A protein surface crowded with carboxylates poses a chemical problem: these groups are well solvated, and a binder that covers them must make up for the water it displaces. The target here, the ferredoxin component of an alkene monooxygenase system from Pseudomonadota, presented such a surface to a nanobody. All structures and binding outcomes were predictions from a model, and none was measured experimentally.

Target sequence: MNLHAPNAEQDDIEYVDVCAVDDLWDGEMDVFDVGEHEVLLVKHEGRFHAYDGICPHQSVSLVEGHLTEDGVLICKAHEWQFSVEGGQGINPANVCLQSFPLKVEGGRVLIGTEPLPKEGEA

Starting nanobody: EVQLVESGGGLVQAGESLRLSCAASGSIAGFRVLGWYRQPPGKQREGVAAIRRDGEIRYAESVKGRFAISKANAKNTVYLQMNSLRPEDTAVYYCKVSMGTKQYWGQGTQVTVSS

Folding the sequences together gives this model.
């Protein structure tokens, strides 16, 4: 379930410039090719979040779902719900979205090509 | 690759209307989001209106009730009808299309609203 922490100290993480900060509206989400992954980028309350774009329940893209004003991502299939803050499942509560490294530099949004490790690994 | 060309901008007086067009050089049938953005003089670019693939439409609060976004299904064209124009609507207007894993932007068209 949980993954090991990546070796971030060696700066091996490659970032992809996906868009400008103002290219998305607040409450908007979109998907981008980042390395070998389809990554969901969400803008909510002025902050960005990056997750694996494929819903963990089924191979359905999260971008086809819905983002509520309260920051709940709702998958189109079976309406699984996740908090935009960290990707933690709400219903069901025992799953979590896979996060990706994200930074904002010079008004640009950059996403790392390798997912972040999940909490709780040894 | 898709190229977007905006047209229909110009100089108008407050209270008048303009209709912007954004013609795509290829199919945009697979779009996820079609949108209009604007950059007022000396300010950051901001969203104006958007259509999602499911038909949901969103507007900036400052233009609600005055602007209308639409598309022509067979013409690969997005429109922005701008009514009751005000001097603060003065900006370069850009068309954006999100499709696949890419986003495409036009080069912009100037709208100037004089009092």
């Amino acid at each position: 379930m949980n993954l090991h922490a990546p070796n971030a100290e060696q700066d091996d993480i490659e970032y992809v410039d996906v868009c400008a900060v103002d290219d998305l509206w607040d409450g908007e989400m979109d998907v981008f090719d980042v390395g070998e992954h389809e990554v969901l980028l969400v803008k909510h309350e002025g902050r960005f979040h990056a997750y694996d774009g494929i819903c963990p329940h089924q191979s359905v893209s999260l971008v086809e779902g819905h983002l509520t004003e309260d920051g709940v991502l709702i998958c189109k299939a079976h309406e699984w719900q996740f908090s935009v803050e960290g990707g933690q499942g709400i219903n069901p509560a025992n799953v979590c979205l896979q996060s990706f490294p994200l930074k904002v530099e010079g008004g640009r949004v950059l996403i790392g090509t390798e997912p972040l490790p999940k909490e709780g690994e040894a | 690759e898709v190229q977007l060309v905006e047209s229909g901008g110009g100089l108008v007086q407050a209270g008048e209307s303009l209709r912007l067009s954004c013609a795509a050089s290829g199919s945009i049938a697979g779009f996820r989001v079609l949108g209009w953005y604007r950059q007022p003089p000396g300010k950051q670019r901001e969203g104006v209106a958007a259509i999602r693939r499911d038909g949901e439409i969103r507007y900036a609060e400052s233009v609600k009730g005055r602007f209308a976004i639409s598309k022509a299904n067979a013409k690969n064209t997005v429109y922005l009808q701008m009514n009751s124009l005000r001097p603060e609507d003065t900006a370069v207007y850009y068309c954006k299309v999100s499709m696949g894993t890419k986003q495409y932007w036009g080069q912009g068209t100037q709208v100037t609203v004089s009092s």

Numbering ran sequentially along each chain, without an antibody numbering scheme. The site included the target's loop residues Asp23, Trp25 and Asp26, a strand carrying Glu28 and Asp30, and the helical residues Val63 and Glu64. Each step made one nanobody mutation in the baseline, the best design up to that point.

The first step, Lys96His in CDR3, was predicted to be neutral. Lysine had donated a hydrogen bond to the backbone of target Asp23, whereas histidine made no steady contact. A new salt bridge between nanobody Arg52 and target Glu28 may have compensated. The baseline stayed unchanged.

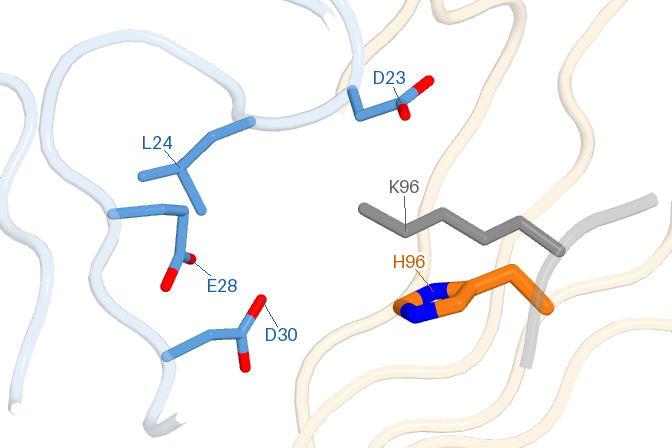
Lys96His near target Asp23, Leu24, Glu28 and Asp30, with the old side chain gray, the new one orange and the target's residues blue. Dashes in these pictures mark polar contacts in a single prediction; a bond that most other predictions lack is treated as absent in the text.

With Lys96Ile, predicted affinity was much lower, and the model could not place the nanobody confidently. Isoleucine could not donate the side-chain hydrogen bond to target Asp23, but histidine had lost that bond harmlessly, so its absence was not a full explanation.

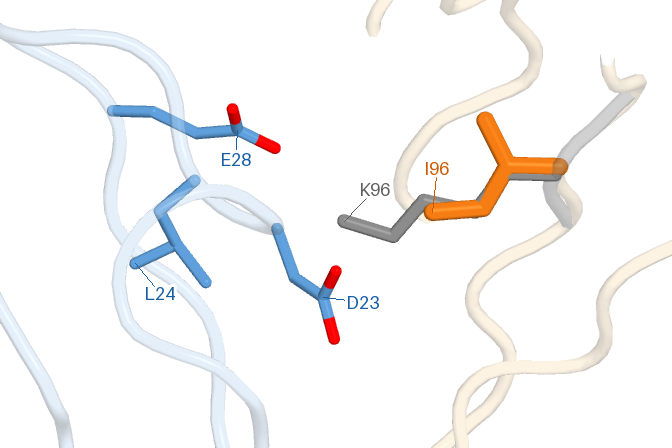
Lys96Ile laid onto the earlier pose, beside target Asp23, Leu24 and Glu28.

Ser98Lys, also in CDR3, was predicted to bind worse. Serine had hydrogen-bonded to target Asp30. Lysine packed against that residue, formed a salt bridge with it and reached the backbone of target Val31, while nanobody Arg52 paired with Glu28. However, nanobody Lys96 lost its bond to Asp23, and Gln103 lost its contacts with target Asp30 and Phe32. The longer side chain apparently made its contacts at its neighbors' expense.

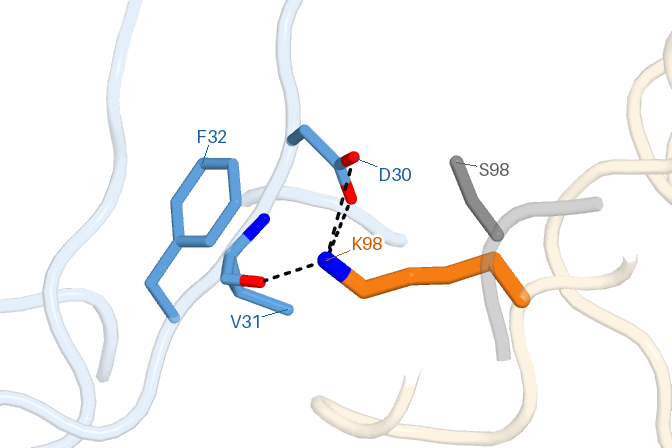
Ser98Lys with target Asp30, Val31 and Phe32.

Lys96Asn was predicted to be strongly deleterious, leaving no reliable pose. Although polar, asparagine may have been too short to reach the backbone of target Asp23 as lysine had. Why histidine fared so much better remained unclear.

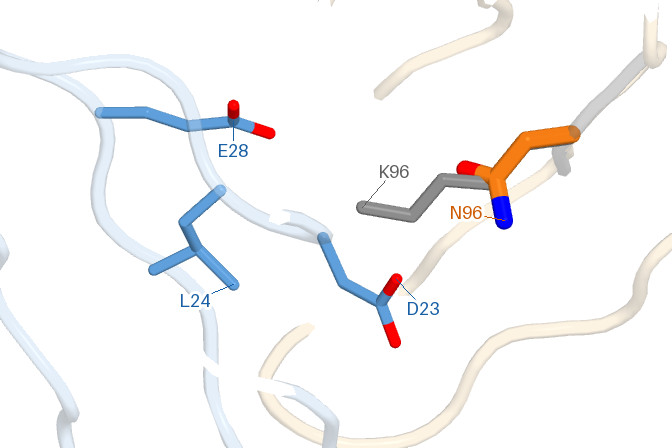
Lys96Asn overlaid on the earlier pose, near target Asp23, Leu24 and Glu28.

Computed binding went up with Gln103Val in CDR3. Glutamine had hydrogen-bonded to target Asp30 and rested against Phe32, while valine simply packed against Asp30. Nanobody Arg32 also gained a hydrogen bond to the backbone of target Met29. The compact side chain may have let neighboring groups settle more favorably, and this variant became the baseline.

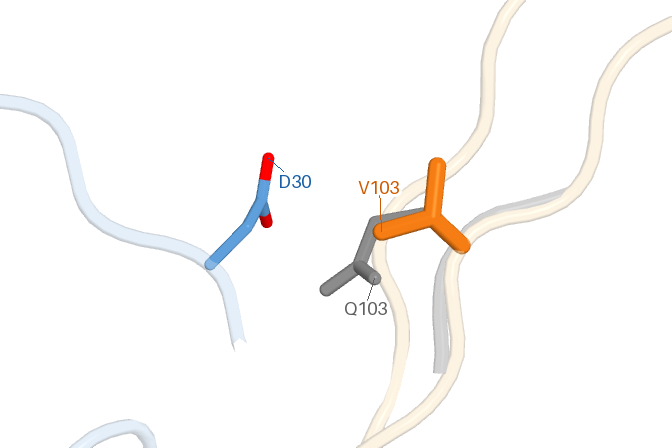
Gln103Val beside target Asp30, with the old binder laid onto the new pose.

Arg32Gln in CDR1 was predicted to be severely damaging. Arginine had bonded to the backbone of target Met29, formed a salt bridge with Asp30 and packed on Val63. With glutamine, no dependable pose emerged. A shorter, neutral amide probably could not do all three jobs.

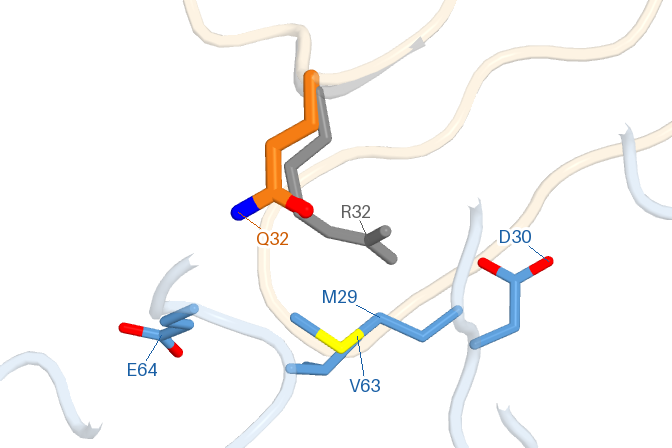
Arg32Gln placed on the earlier pose, with target Met29, Asp30, Val63 and Glu64.

Thr101Ser in CDR3 lowered predicted affinity. Threonine had packed against target Val63, whereas serine only grazed Val31 and Asp33. The two differ by one methyl group, which likely supplied that small nonpolar contact.

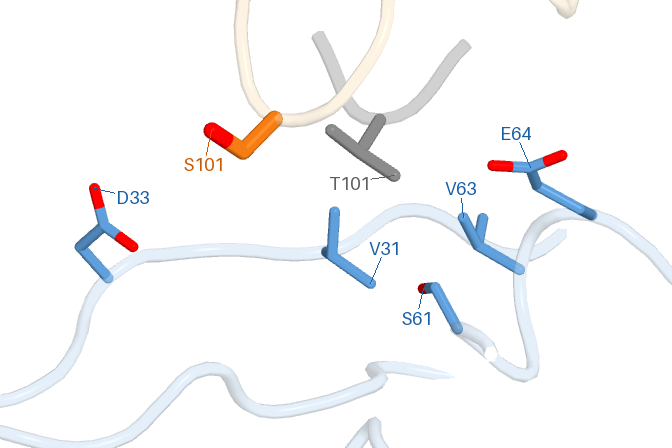
Thr101Ser among target Val31, Asp33, Ser61, Val63 and Glu64.

For Arg52Lys in CDR2, computed binding went down. In this baseline, arginine had only brushed target Gly27 and Glu28, and lysine brushed Gly27 alone. Nanobody Tyr37 gained a hydrogen bond to the backbone of target Asp23. These contacts explained little, though arginine's longer reach toward Glu28 may have mattered.

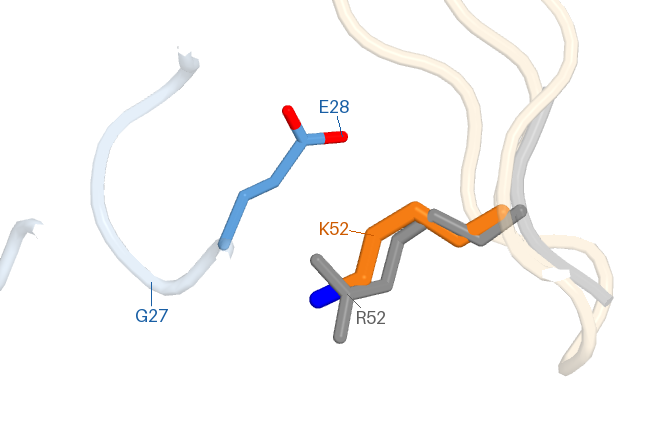
Arg52Lys next to target Gly27 and Glu28.

Thr101Tyr was predicted to bind far worse, and its placement was uncertain. The aromatic ring may have been too bulky for the space threonine occupied against target Val63. Together with the serine result, this suggested a narrow size preference.

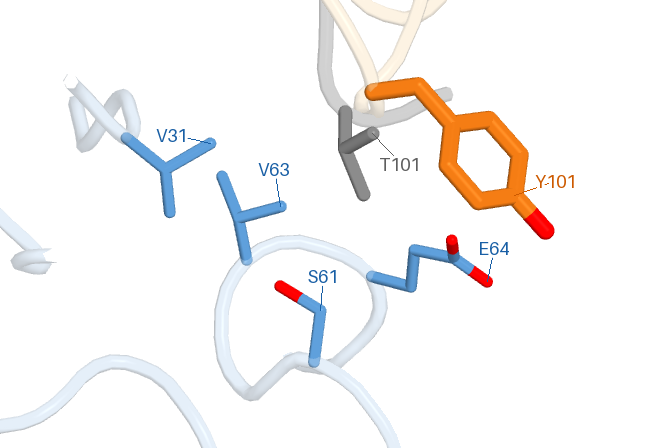
Thr101Tyr superimposed on the earlier pose, near target Val31, Ser61, Val63 and Glu64.

Gly100Ile in CDR3 was predicted to be beneficial. Glycine had made only glancing contact with target Val63 and Glu64, whereas isoleucine packed against Glu64. Even glutamate offers methylene groups to a nonpolar partner, which plausibly explained the gain. Nanobody Tyr37 also gained a bond to the Asp23 backbone and lost its packing on target Trp25. Ile100 joined Val103 in the baseline.

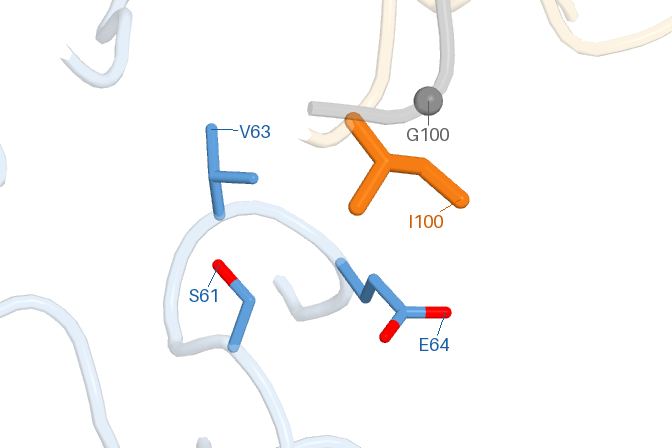
Gly100Ile with target Ser61, Val63 and Glu64.

Predicted affinity was far lower with Arg52Glu. In the new baseline, Arg52 had formed a salt bridge with target Glu28, but glutamate held no lasting contact. Nanobody Arg58 lost its own bridge to Glu28, although Lys96 gained one. Repulsion between the two carboxylates was a likely contributor.

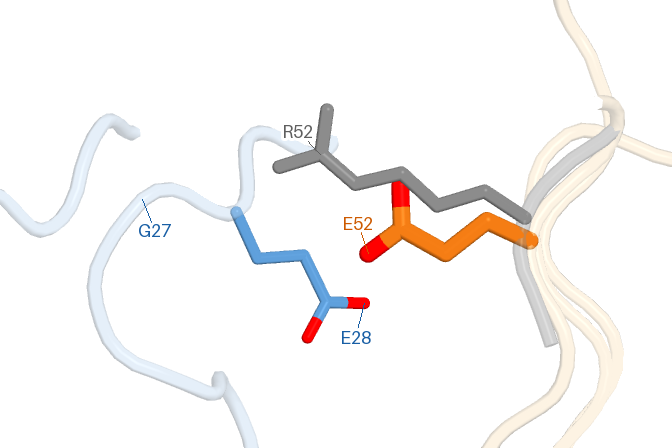
Arg52Glu alongside target Gly27 and Glu28.

Arg52Leu was predicted to be highly deleterious and gave no convincing pose. Leucine introduced no negative charge, yet it could not pair with target Glu28 either. Avoiding repulsion therefore seemed insufficient at this position.

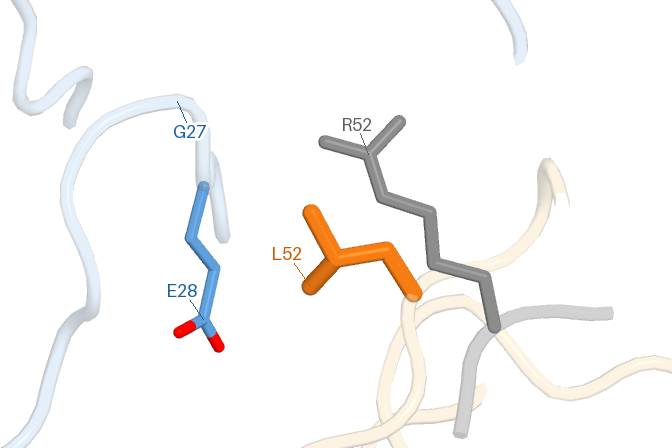
Arg52Leu near target Gly27 and Glu28.

With Ile100Ser, the nanobody was predicted to bind worse. Isoleucine's packing on target Glu64 gave way to faint contact with Val63 and Glu64, much as with glycine. Nanobody Val33 came to rest against target Glu28, but Arg52 and Arg58 both lost their salt bridges to it. Nonpolar bulk at position 100 may thus have steadied distant contacts too.

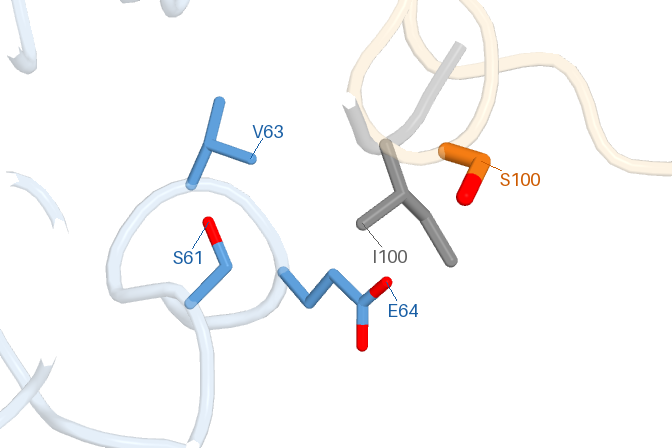
Ile100Ser beside target Ser61, Val63 and Glu64.

Computed binding went down sharply with Arg58Ser in CDR2. Arginine had lain against target Trp25, hydrogen-bonded to the backbone of Asp26 and paired with Glu28. The serine variant could not be positioned with confidence, presumably because it lacked both the reach and the charge for those interactions.

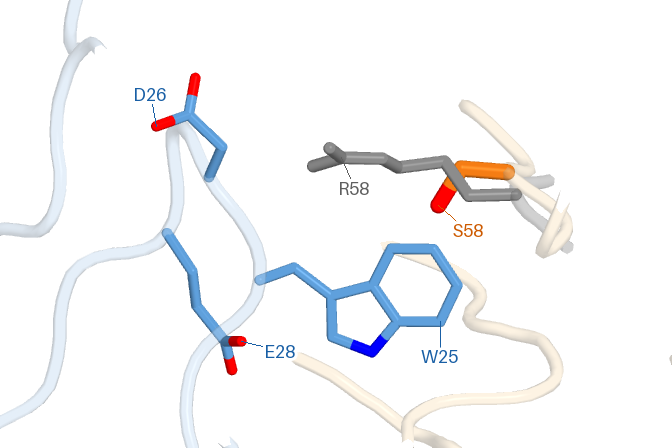
Arg58Ser with target Trp25, Asp26 and Glu28.

Arg32Gly was predicted to be very damaging, and the model settled on no trustworthy arrangement. Removing the side chain left nothing to make arginine's contacts with target Met29, Asp30 and Val63, and may also have loosened CDR1.

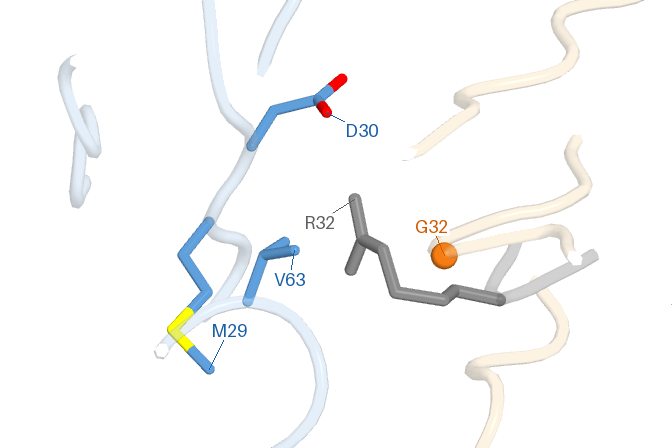
Arg32Gly near target Met29, Asp30 and Val63.

Lys96Arg was predicted to bind much worse. In this baseline, lysine had both bonded to the backbone of target Asp23 and formed a salt bridge with Asp30. Arginine kept only the bridge, and nanobody Arg58 lost its pairing with target Glu28. Since the charge was conserved and the mostly neutral histidine had earlier been tolerated, fit probably mattered more than charge alone.

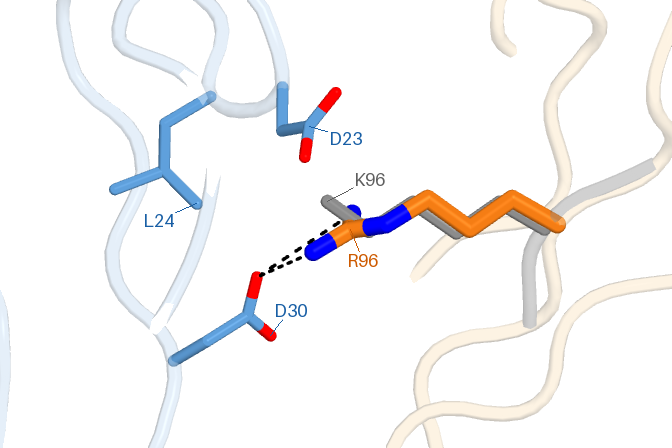
Lys96Arg among target Asp23, Leu24 and Asp30.

Arg32Val was predicted to be deleterious. Valine gave up the hydrogen bond to target Met29 and the salt bridge to Asp30 but still packed on Val63. That surviving contact may explain why the loss was milder than with glutamine or glycine.

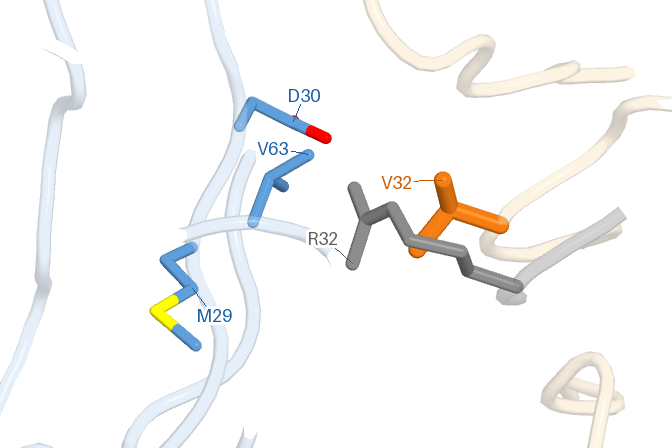
Arg32Val with target Met29, Asp30 and Val63.

The best design overall carried Gly100Ile and Gln103Val. It was predicted to bind far better than the starting nanobody, and its interface was modelled with confidence.

Final nanobody: EVQLVESGGGLVQAGESLRLSCAASGSIAGFRVLGWYRQPPGKQREGVAAIRRDGEIRYAESVKGRFAISKANAKNTVYLQMNSLRPEDTAVYYCKVSMITKVYWGQGTQVTVSS

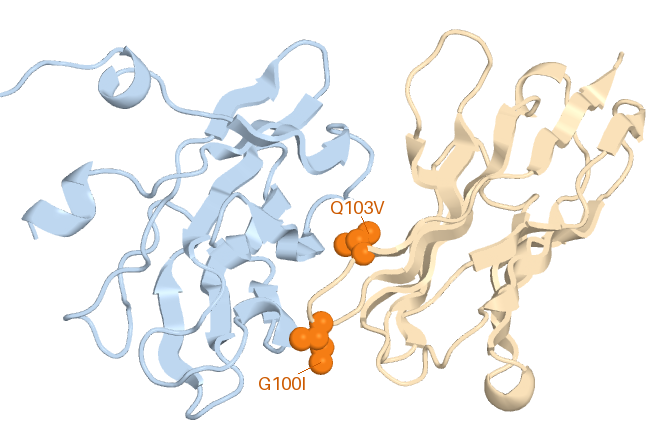
The whole final complex, with the target pale blue, the binder pale orange and the side chains that differ from the start as orange spheres.

The predictions favored a binder that met this target's carboxylates with precisely placed positive charges. Nanobody Arg32 engaged target Met29, Asp30 and Val63, Arg52 paired with Glu28, and Arg58 spanned Trp25, Asp26 and Glu28. Lys96 linked target Asp23 and Asp30, with histidine the only tolerated replacement tried, while the small Ser98 bonded to Asp30. Framework residues Tyr37, Arg45 and Trp105 surrounded target Asp23, though no mutation tested their importance.

Alongside these polar contacts, the predictions favored modest, branched side chains in CDR3: isoleucine at 100 against target Glu64, threonine at 101 near Val63, and valine at 103 against Asp30. They disfavored replacing the arginines at 32, 52 and 58, placing an acid opposite Glu28, shrinking position 100 or 101, and putting a large side chain at 98 or 101. Even exchanges between lysine and arginine lowered predicted affinity, so the shape of a charged side chain appeared to matter along with its sign.